The target was a BON domain-containing protein from Rhizobium, with this sequence: MQDRPKEHGTSQQRPDAEIRQEIHERLDEDPLLDAGGIFISVIGGRVLIEGSVENDEAKHRAETHSRQVSGISGHDSNLCIRKPQ

The starting antibody Fv, numbered sequentially along each chain (H: for heavy, L: for light, no prefix for the target), was: VH: QVQLQQSGPRLVRPSQTLSLTCAISGDSVSRIGNIWSWIRQSPSRGLEWLGRTYYFLKWYNDYAVSVKSRITVNPDTSRNQFTLQLNSVTPEDTALYYCARTYEDFEQRTTLGFDYWGQGTLVTVSS VL: QSALTQPASVSGSPGQSITISCTGTSSDILKKYPVNWYQQHPDKAPKVLLYEDTGRASGVSSRFSGSKSGNTASLTISGLQAEDQADYHCSSYTTDTKEVFGGGTKLTVL

Modelled complex:
């Protein structure tokens, strides 16, 4: 009983680096998504996705990839839409 | 360069609240990627991480189990600093207290260790 | 005790190589989580030497190197010098995102 985590600590099973790497892999593998302007931060299983994407559909796809990874304890997005040239 | 400057009283009586401040220069307390911790050191326990605060579009805190019922770590964005409050202190809380930063470098995909430390504040809890 | 175990002390002579170990008390901690290493001289704050098992912090001599095998991380100091006499701490994380330190190792240079 020395390491009885709180309820949100119990959901943390994966190292933050593994979570971050899997999210990047999902983003890079999506042919409908330009991942070049996307940054992923993971602290304590909490995911923050930031940067810019081409349009609303790309934003939704990127957020879905970062949210669907197992072992996360929270998710926030600060993605913006790039203006067309 | 980031610099951390500590302040606060060095003597605290048992049952009172220990309060320390860490002023930050060279970066923002609210910059995403910065993680601000309090760590203490004593001969009997060595280095002991106490808790942290950081901004991920909201403010988050994590605290060590050993002090969770008594600790608060708060940011102060207007003064670019963060504070430690430890309630109900006993002589066992006598230690050298440090503030320190960890940085998540999202572009390089690396987590630095505690790369900047305050100068340390020896706090004695005694009648 | 600590989730990380270090020897209390190690010693070596100038020019030698020494190794300081850091072992998780739970069998999987260091298999999952990165290890950082710190050097601390008397009356000074700790200084990061290594991060993420093997990454060398800025300005740290290549005489300091890290490795990790299974649940044990190691700090190796080659070409030991008198100024390397200090305390050395490892740190890592637990499953509930807490940061933890080992008990520390006092290095004596004879």
């Amino acid at each position: 009983m020395q390491d009885r985590p709180k309820e949100h600590g119990t959901s943390q099973q994966r190292p933050d680096a593994e979570i971050r790497q899997e999210i990047h892999e999902r983003l890079d593998e999506d042919p409908l998504l330009d991942a070049g302007g996307i940054f992923i931060s993971v602290i304590g299983g909490r995911v923050l996705i930031e940067g810019s994407v081409e349009n609303d559909e790309a934003k939704h796809r990127a957020e879905t990839h970062s949210r669907q990874v197992s072992g996360i304890s929270g998710h926030d997005s600060n993605l913006c839409i790039r203006k067309p040239q | 360069q980031v610099q951390l400057q500590q302040s606060g009283p060095r003597l605290v009586r048992p049952s009172q609240t220990l309060s320390l401040t860490c002023a930050i220069s060279g970066d923002s307390v609210s910059r995403i990627g910065n993680i601000w911790s309090w760590i203490r050191q004593s001969p009997s326990r060595g280095l002991e991480w106490l808790g942290r605060t950081y901004y991920f579009l909201k403010w988050y805190n994590d605290y060590a189990v050993s002090v969770k019922s008594r600790i608060t770590v708060n940011p102060d964005t207007s003064r670019n600093q963060f504070t430690l409050q430890l309630n109900s202190v006993t002589p066992e809380d006598t230690a050298l207290y440090y503030c320190a930063r960890t940085y998540e470098d999202f572009e390089q995909r690396t987590t630095l260790g505690f790369d900047y430390w305050g100068q340390g504040t020896l706090v004695t809890v005694s009648s | 005790q600590s989730a990380l175990t270090q020897p209390a002390s190690v010693s070596g002579s100038p020019g030698q190589s020494i190794t300081i170990s850091c072992t998780g008390t739970s069998s999987d901690i260091l298999k999952k989580y990165p290890v950082n290493w710190y050097q601390q001289h008397p009356d000074k704050a700790p200084k990061v030497l290594l991060y993420e098992d093997t990454g060398r912090a800025s300005g740290v001599s290549s005489r300091f190197s890290g490795s990790k095998s299974g649940n044990t991380a190691s700090l190796t100091i080659s070409g030991l010098q008198a100024e390397d006499q200090a305390d050395y701490h490892c740190s890592s994380y637990t499953t509930d995102t807490k940061e933890v330190f080992g008990g520390g190792t006092k290095l004596t240079v004879l």

Every structure and outcome here came from a prediction model rather than an experiment, and real binding may differ.

## Step 1: H:F56Y

We began with H:F56Y, which was expected to hurt badly. The phenylalanine, in CDR-H2, lay against the target's strand residues S41, I43, R46 and L48. With tyrosine, the antibody could not be placed reliably. Perhaps the added hydroxyl was hard to accommodate on this partly greasy patch, but we had no trustworthy contacts to check that against.

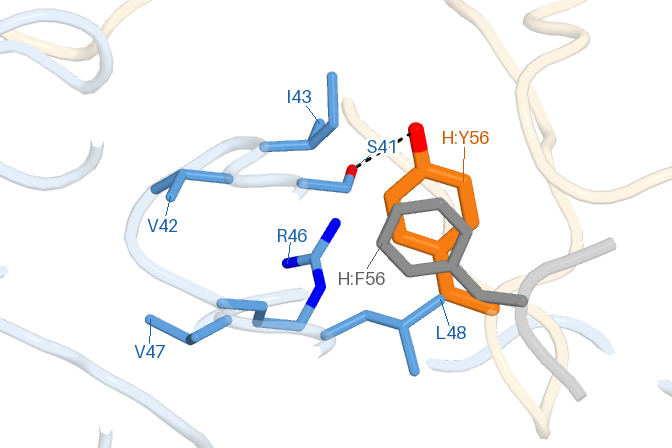
H:F56Y near S41, I43, R46 and L48, with the old side chain gray, the new one orange and target residues blue. Dashes in these pictures mark polar contacts in a single prediction; only those that persist from model to model count as bonds in the text.

## Step 2: H:Y60R and H:E104N

Predicted affinity decreased sharply when H:Y60R and H:E104N came together. In CDR-H2, H:Y60 had rested against R46 and hydrogen-bonded to D76, while H:E104 in CDR-H3 had formed a salt bridge with R20. The variant's binding mode was uncertain. Adding positive charge near one target arginine and removing negative charge near another could both have been costly.

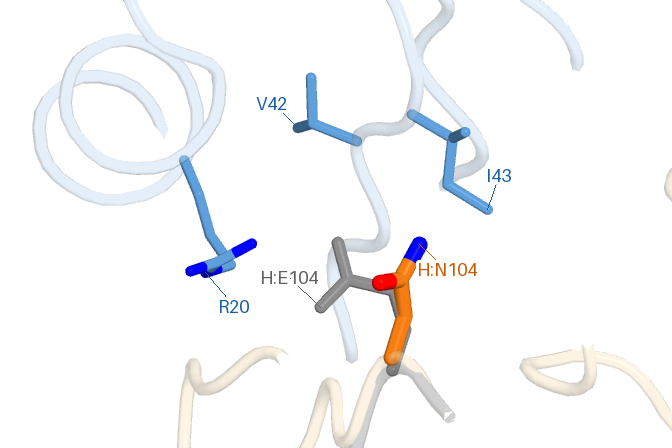
H:E104N near R20, V42 and I43, with the variant overlaid on the earlier design's pose.

## Step 3: H:F106R

The CDR-H3 swap H:F106R was expected to help greatly. Phenylalanine had touched S41. Arginine kept that contact, lay against F39 and formed a salt bridge with E50, while nearby H:E104 gained a hydrogen bond to S41. Arginine probably suited this spot because it offered both a hydrocarbon stem for the aromatic ring and a positive tip for the acid. This became the running best.

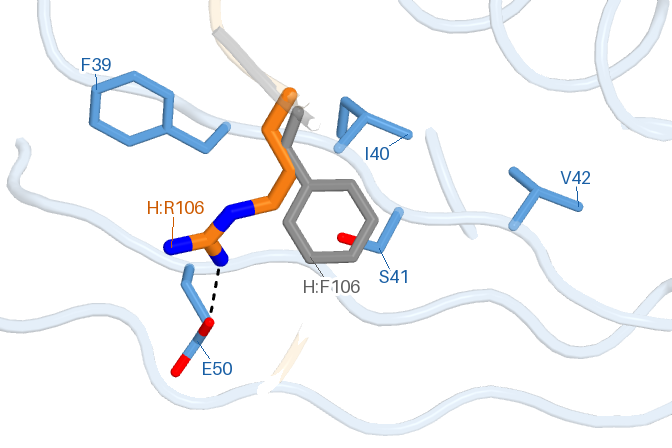
H:F106R beside the target's F39, S41 and E50.

## Step 4: L:Y33L

Over in CDR-L1, L:Y33L was expected to make a weaker binder. Both side chains touched P15 in a target loop, so the contacts alone did not explain the difference. A flat aromatic face often stacks well on proline, and leucine may have been a poor substitute. Tyrosine stayed.

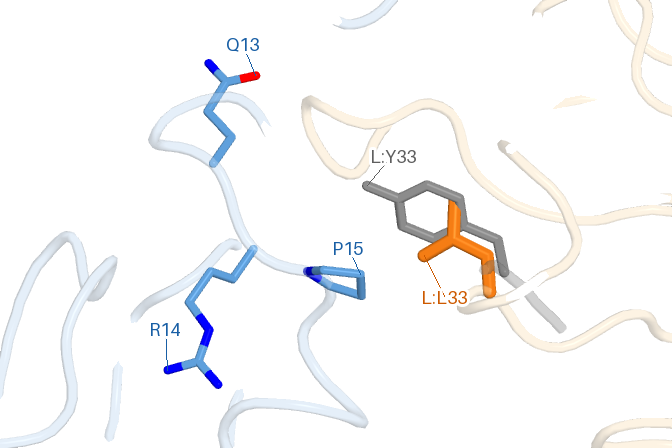
L:Y33L next to Q13, R14 and P15.

## Step 5: H:R106M

With H:R106M, predicted affinity decreased. Methionine still covered F39 and S41 and even reached I40, but the salt bridge to E50 was gone, as was the hydrogen bond from H:R109 to H24. That suggested a long, flexible side chain did only part of the job here, and the charge mattered too. Arginine was retained.

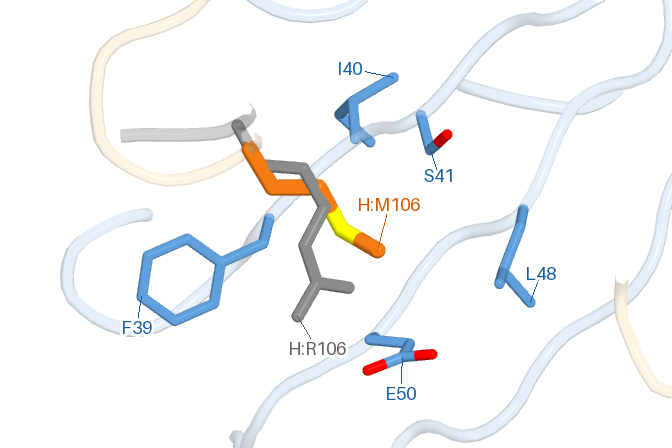
H:R106M among F39, I40, S41 and E50.

## Step 6: H:I35M

Next came H:I35M in CDR-H1, a swap expected to hurt. Methionine met I43 just as isoleucine had, leaving us no missing contact to blame. One possibility was that the compact, branched isoleucine fitted this hydrophobic spot more snugly than a longer, floppier chain. The running best was unchanged.

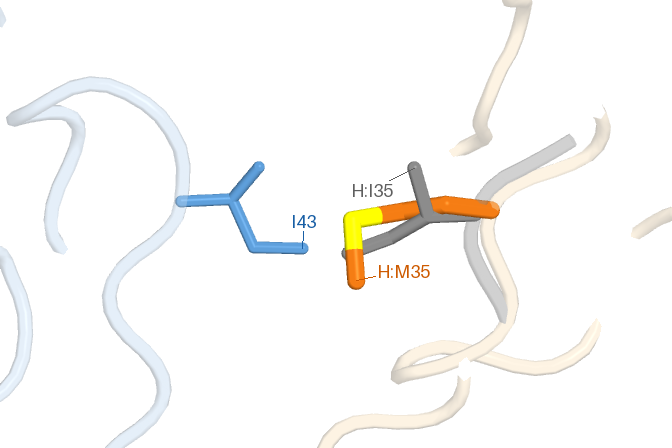
H:I35M opposite the target's I43.

## Step 7: H:R52L and H:R109S

The variant carrying H:R52L and H:R109S was expected to be a much weaker binder. H:R52 in CDR-H2 had only grazed I43 and G44, whereas H:R109 in CDR-H3 had leaned on the target's helix residue H24 and hydrogen-bonded to it. No dependable arrangement emerged for the new complex. Serine may have been too short to reach the helix, or leucine may have disturbed the antibody's own loops. Neither swap was kept.

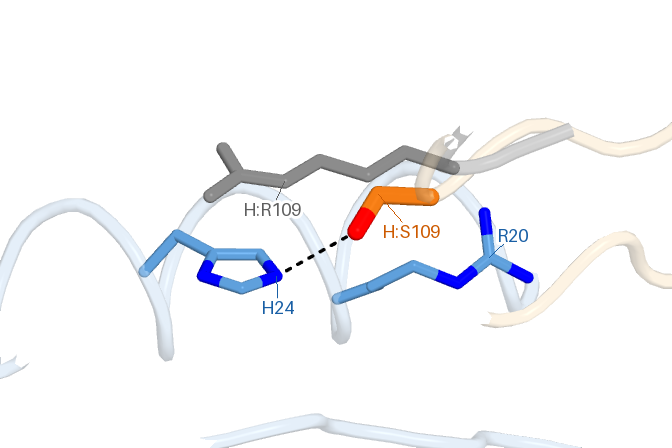
H:R109S with the target's R20 and H24.

## Step 8: L:Y33R

Predicted affinity decreased with L:Y33R. Arginine gave up the tyrosine's contact with P15 and made a hydrogen bond to the backbone of Q13 instead. A polar bond near the edge of an interface competes with water, and this one apparently did not repay the loss. As with leucine, the result pointed toward an aromatic ring against the proline, and tyrosine remained.

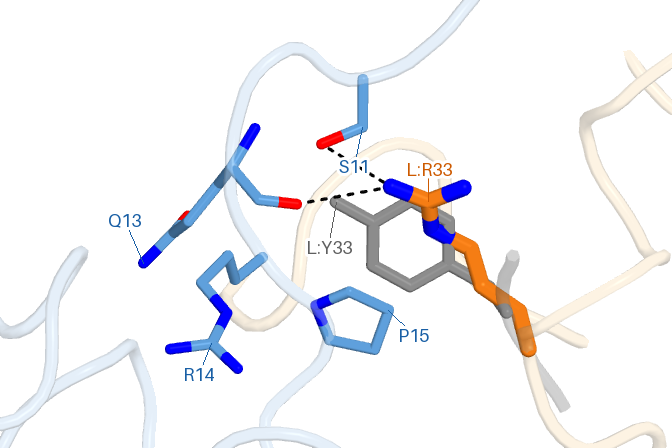
L:Y33R alongside S11, Q13, R14 and P15.

## Step 9: H:F56W

Back in CDR-H2, H:F56W was expected to hurt. In the running best, phenylalanine touched S41, V42, I43, R46 and L48. Tryptophan, for all its extra surface, lost V42 and R46, perhaps because it could not settle as closely, and it was set aside. Bulk could not be the whole story, though, since the smaller tyrosine had caused a steeper predicted drop in the starting design.

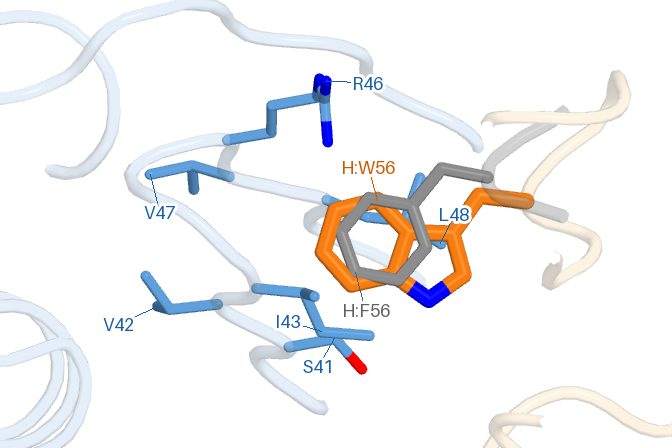
H:F56W over S41, V42, I43, R46 and L48.

## Step 10: L:D96Y

The CDR-L3 swap L:D96Y left predicted affinity essentially unchanged. Aspartate had only brushed Q13, while tyrosine lay against Q13, G44 and G45. So here we saw added contact with no evident reward, possibly because these loop residues offered little hydrophobic surface for a ring to bury. The running best kept its aspartate.

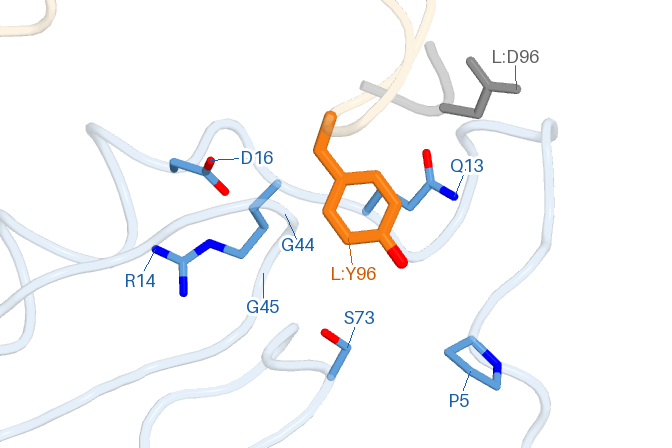
L:D96Y near Q13, G44 and G45, with the old binder overlaid on the new pose.

## Step 11: H:R106N and H:R109I

Together, H:R106N and H:R109I brought a large decrease in predicted affinity. Asparagine still touched F39 and hydrogen-bonded to S41 and E50, but it could not supply the salt bridge. Isoleucine sat against R20 and H24 without the old hydrogen bond to that histidine. Meanwhile, H:E104 gained contact with V42 and lost its hydrogen bond to S41. The neutral replacements seemed unable to match the arginines, though we could not apportion the loss. Both swaps were dropped.

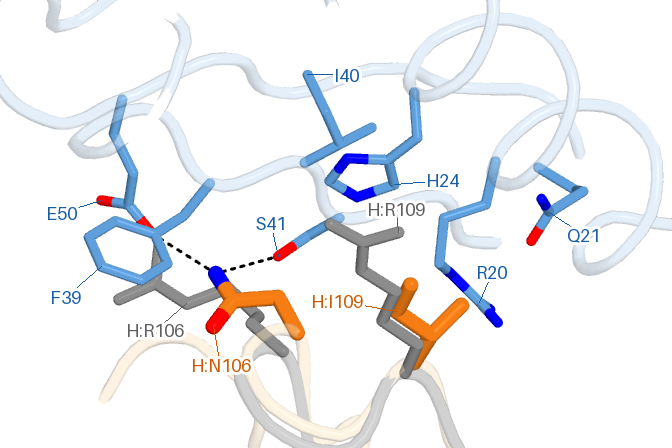
H:R106N and H:R109I with the target's R20, H24, F39, S41 and E50.

## Step 12: H:I35F

H:I35F was expected to give a far weaker binder. The ring still touched I43, but H:E104 lost a hydrogen bond to the backbone of V42. A plausible reading was that the extra bulk nudged CDR-H3 away from the target strand. Taken with methionine, this suggested limited room at H:35, where isoleucine stayed.

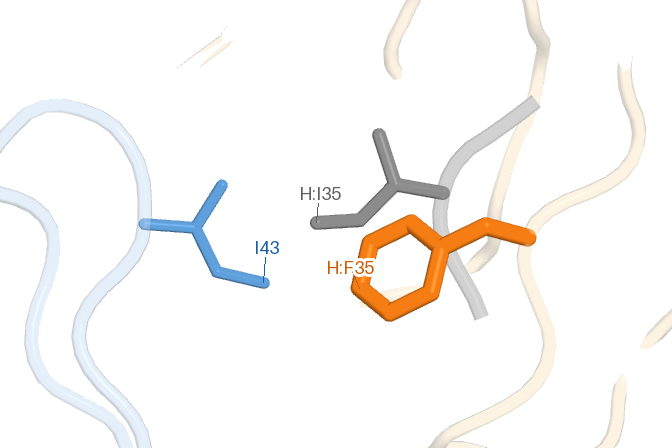
H:I35F facing the target's I43.

## Step 13: H:F56D

Predicted affinity decreased when H:F56D put an acid into CDR-H2. Of the phenylalanine's partners, aspartate retained only L48. Elsewhere, H:K58 gained a salt bridge with D76 and H:E104 reached I43, but those additions apparently did not make up for poorer coverage of the hydrophobic patch. The swap was not carried forward.

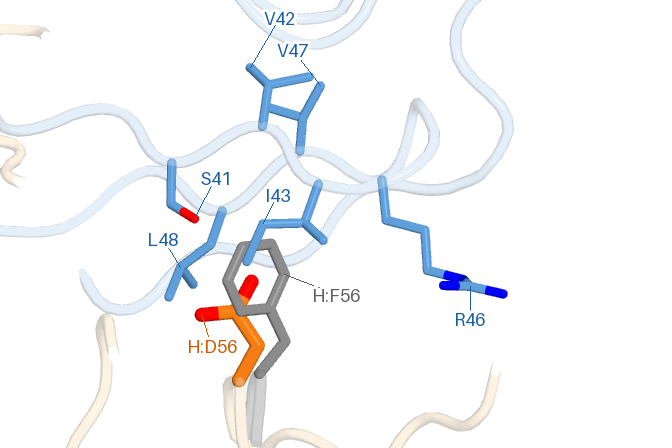
H:F56D near S41, I43, R46 and L48.

## Step 14: L:Y33W and L:K98Q

The pair L:Y33W and L:K98Q was expected to help. Where tyrosine had touched only P15, tryptophan spread across Q13, R14 and P15. At L:98 in CDR-L3, neither lysine nor glutamine made a consistent target contact. The broader ring was the visible explanation, but removing a positive charge could have acted indirectly, so the credit belonged to the pair. Both entered the running best.

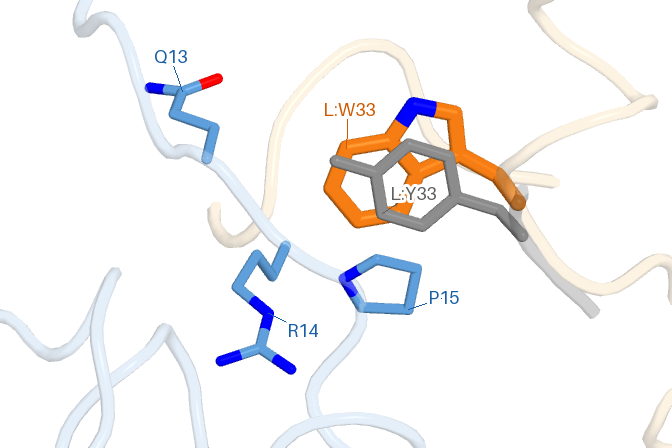
L:Y33W against Q13, R14 and P15.

## Step 15: L:W33Y and L:D96S

Combining L:W33Y with L:D96S was expected to make little difference. The restored tyrosine touched only P15, while serine kept the aspartate's contact with G44 and added a hydrogen bond to Q13. Elsewhere, H:R109 lost a backbone hydrogen bond to R20. Serine may have offset the smaller ring, or tryptophan may have mattered less than its contacts implied. The running best retained L:W33 and L:D96.

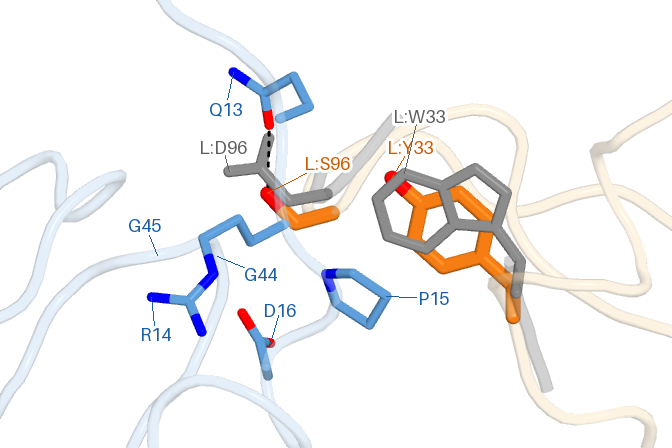
L:W33Y and L:D96S around Q13, R14, P15, D16 and G44.

## Step 16: H:F56L

With H:F56L, predicted affinity increased. Leucine stayed against I43, R46 and L48 while letting go of S41 and V42. Around it, H:K58 gained a salt bridge with D76, and H:R106 gained contact with I40 and S41. That salt bridge had also appeared with aspartate, so it was not sufficient by itself. Leucine probably left its neighbors room to settle while still covering the hydrophobic patch, and it joined the running best.

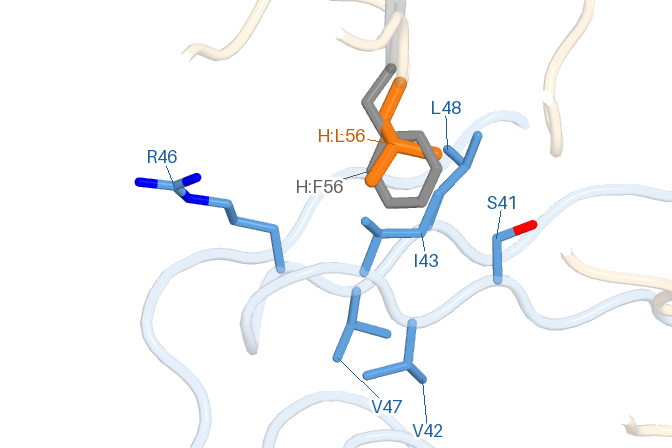
H:F56L beside S41, V42, I43, R46 and L48.

## The overall best and what the predictions favored

The overall best carried H:F56L, H:F106R, L:Y33W and L:K98Q, and was expected to be a much stronger binder than the start, with a confidently modelled interface. Its sequence was: VH: QVQLQQSGPRLVRPSQTLSLTCAISGDSVSRIGNIWSWIRQSPSRGLEWLGRTYYLLKWYNDYAVSVKSRITVNPDTSRNQFTLQLNSVTPEDTALYYCARTYEDREQRTTLGFDYWGQGTLVTVSS VL: QSALTQPASVSGSPGQSITISCTGTSSDILKKWPVNWYQQHPDKAPKVLLYEDTGRASGVSSRFSGSKSGNTASLTISGLQAEDQADYHCSSYTTDTQEVFGGGTKLTVL

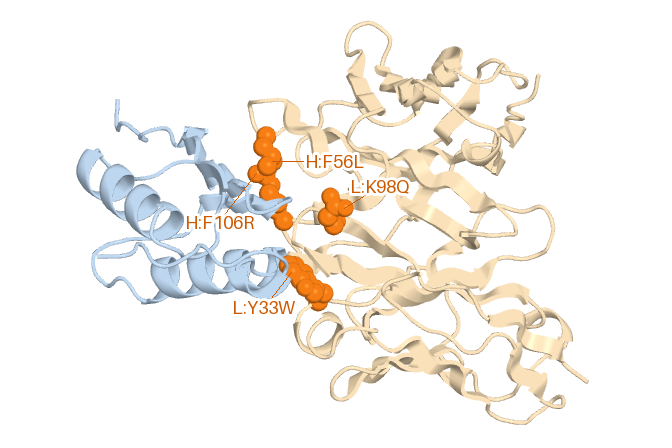
The whole final complex, with the target pale blue, the binder pale orange and side chains that differ from the start as orange spheres.

So what did this target want? Around I43 and L48, the predictions favored modestly sized aliphatic side chains: isoleucine at H:35 and leucine at H:56, flanked by H:I32 and H:L57, which were never varied.

Around that patch, they favored complementary charges, most clearly arginine at H:106, lying along F39 and pairing with E50. The modelled interface also joined H:E104 to R20, H:Y60 and H:D62 to R46, H:K58 to D76, and H:R109 to the target's H24, although none of these was tested alone. On the light chain, the preference was for an aromatic ring at L:33 against P15, while L:96 appeared tolerant.

The predictions argued against methionine or phenylalanine at H:35, tyrosine, tryptophan or aspartate at H:56, and leucine or arginine at L:33. They also disfavored every variant that stripped charge from CDR-H3, even when new contacts formed in its place.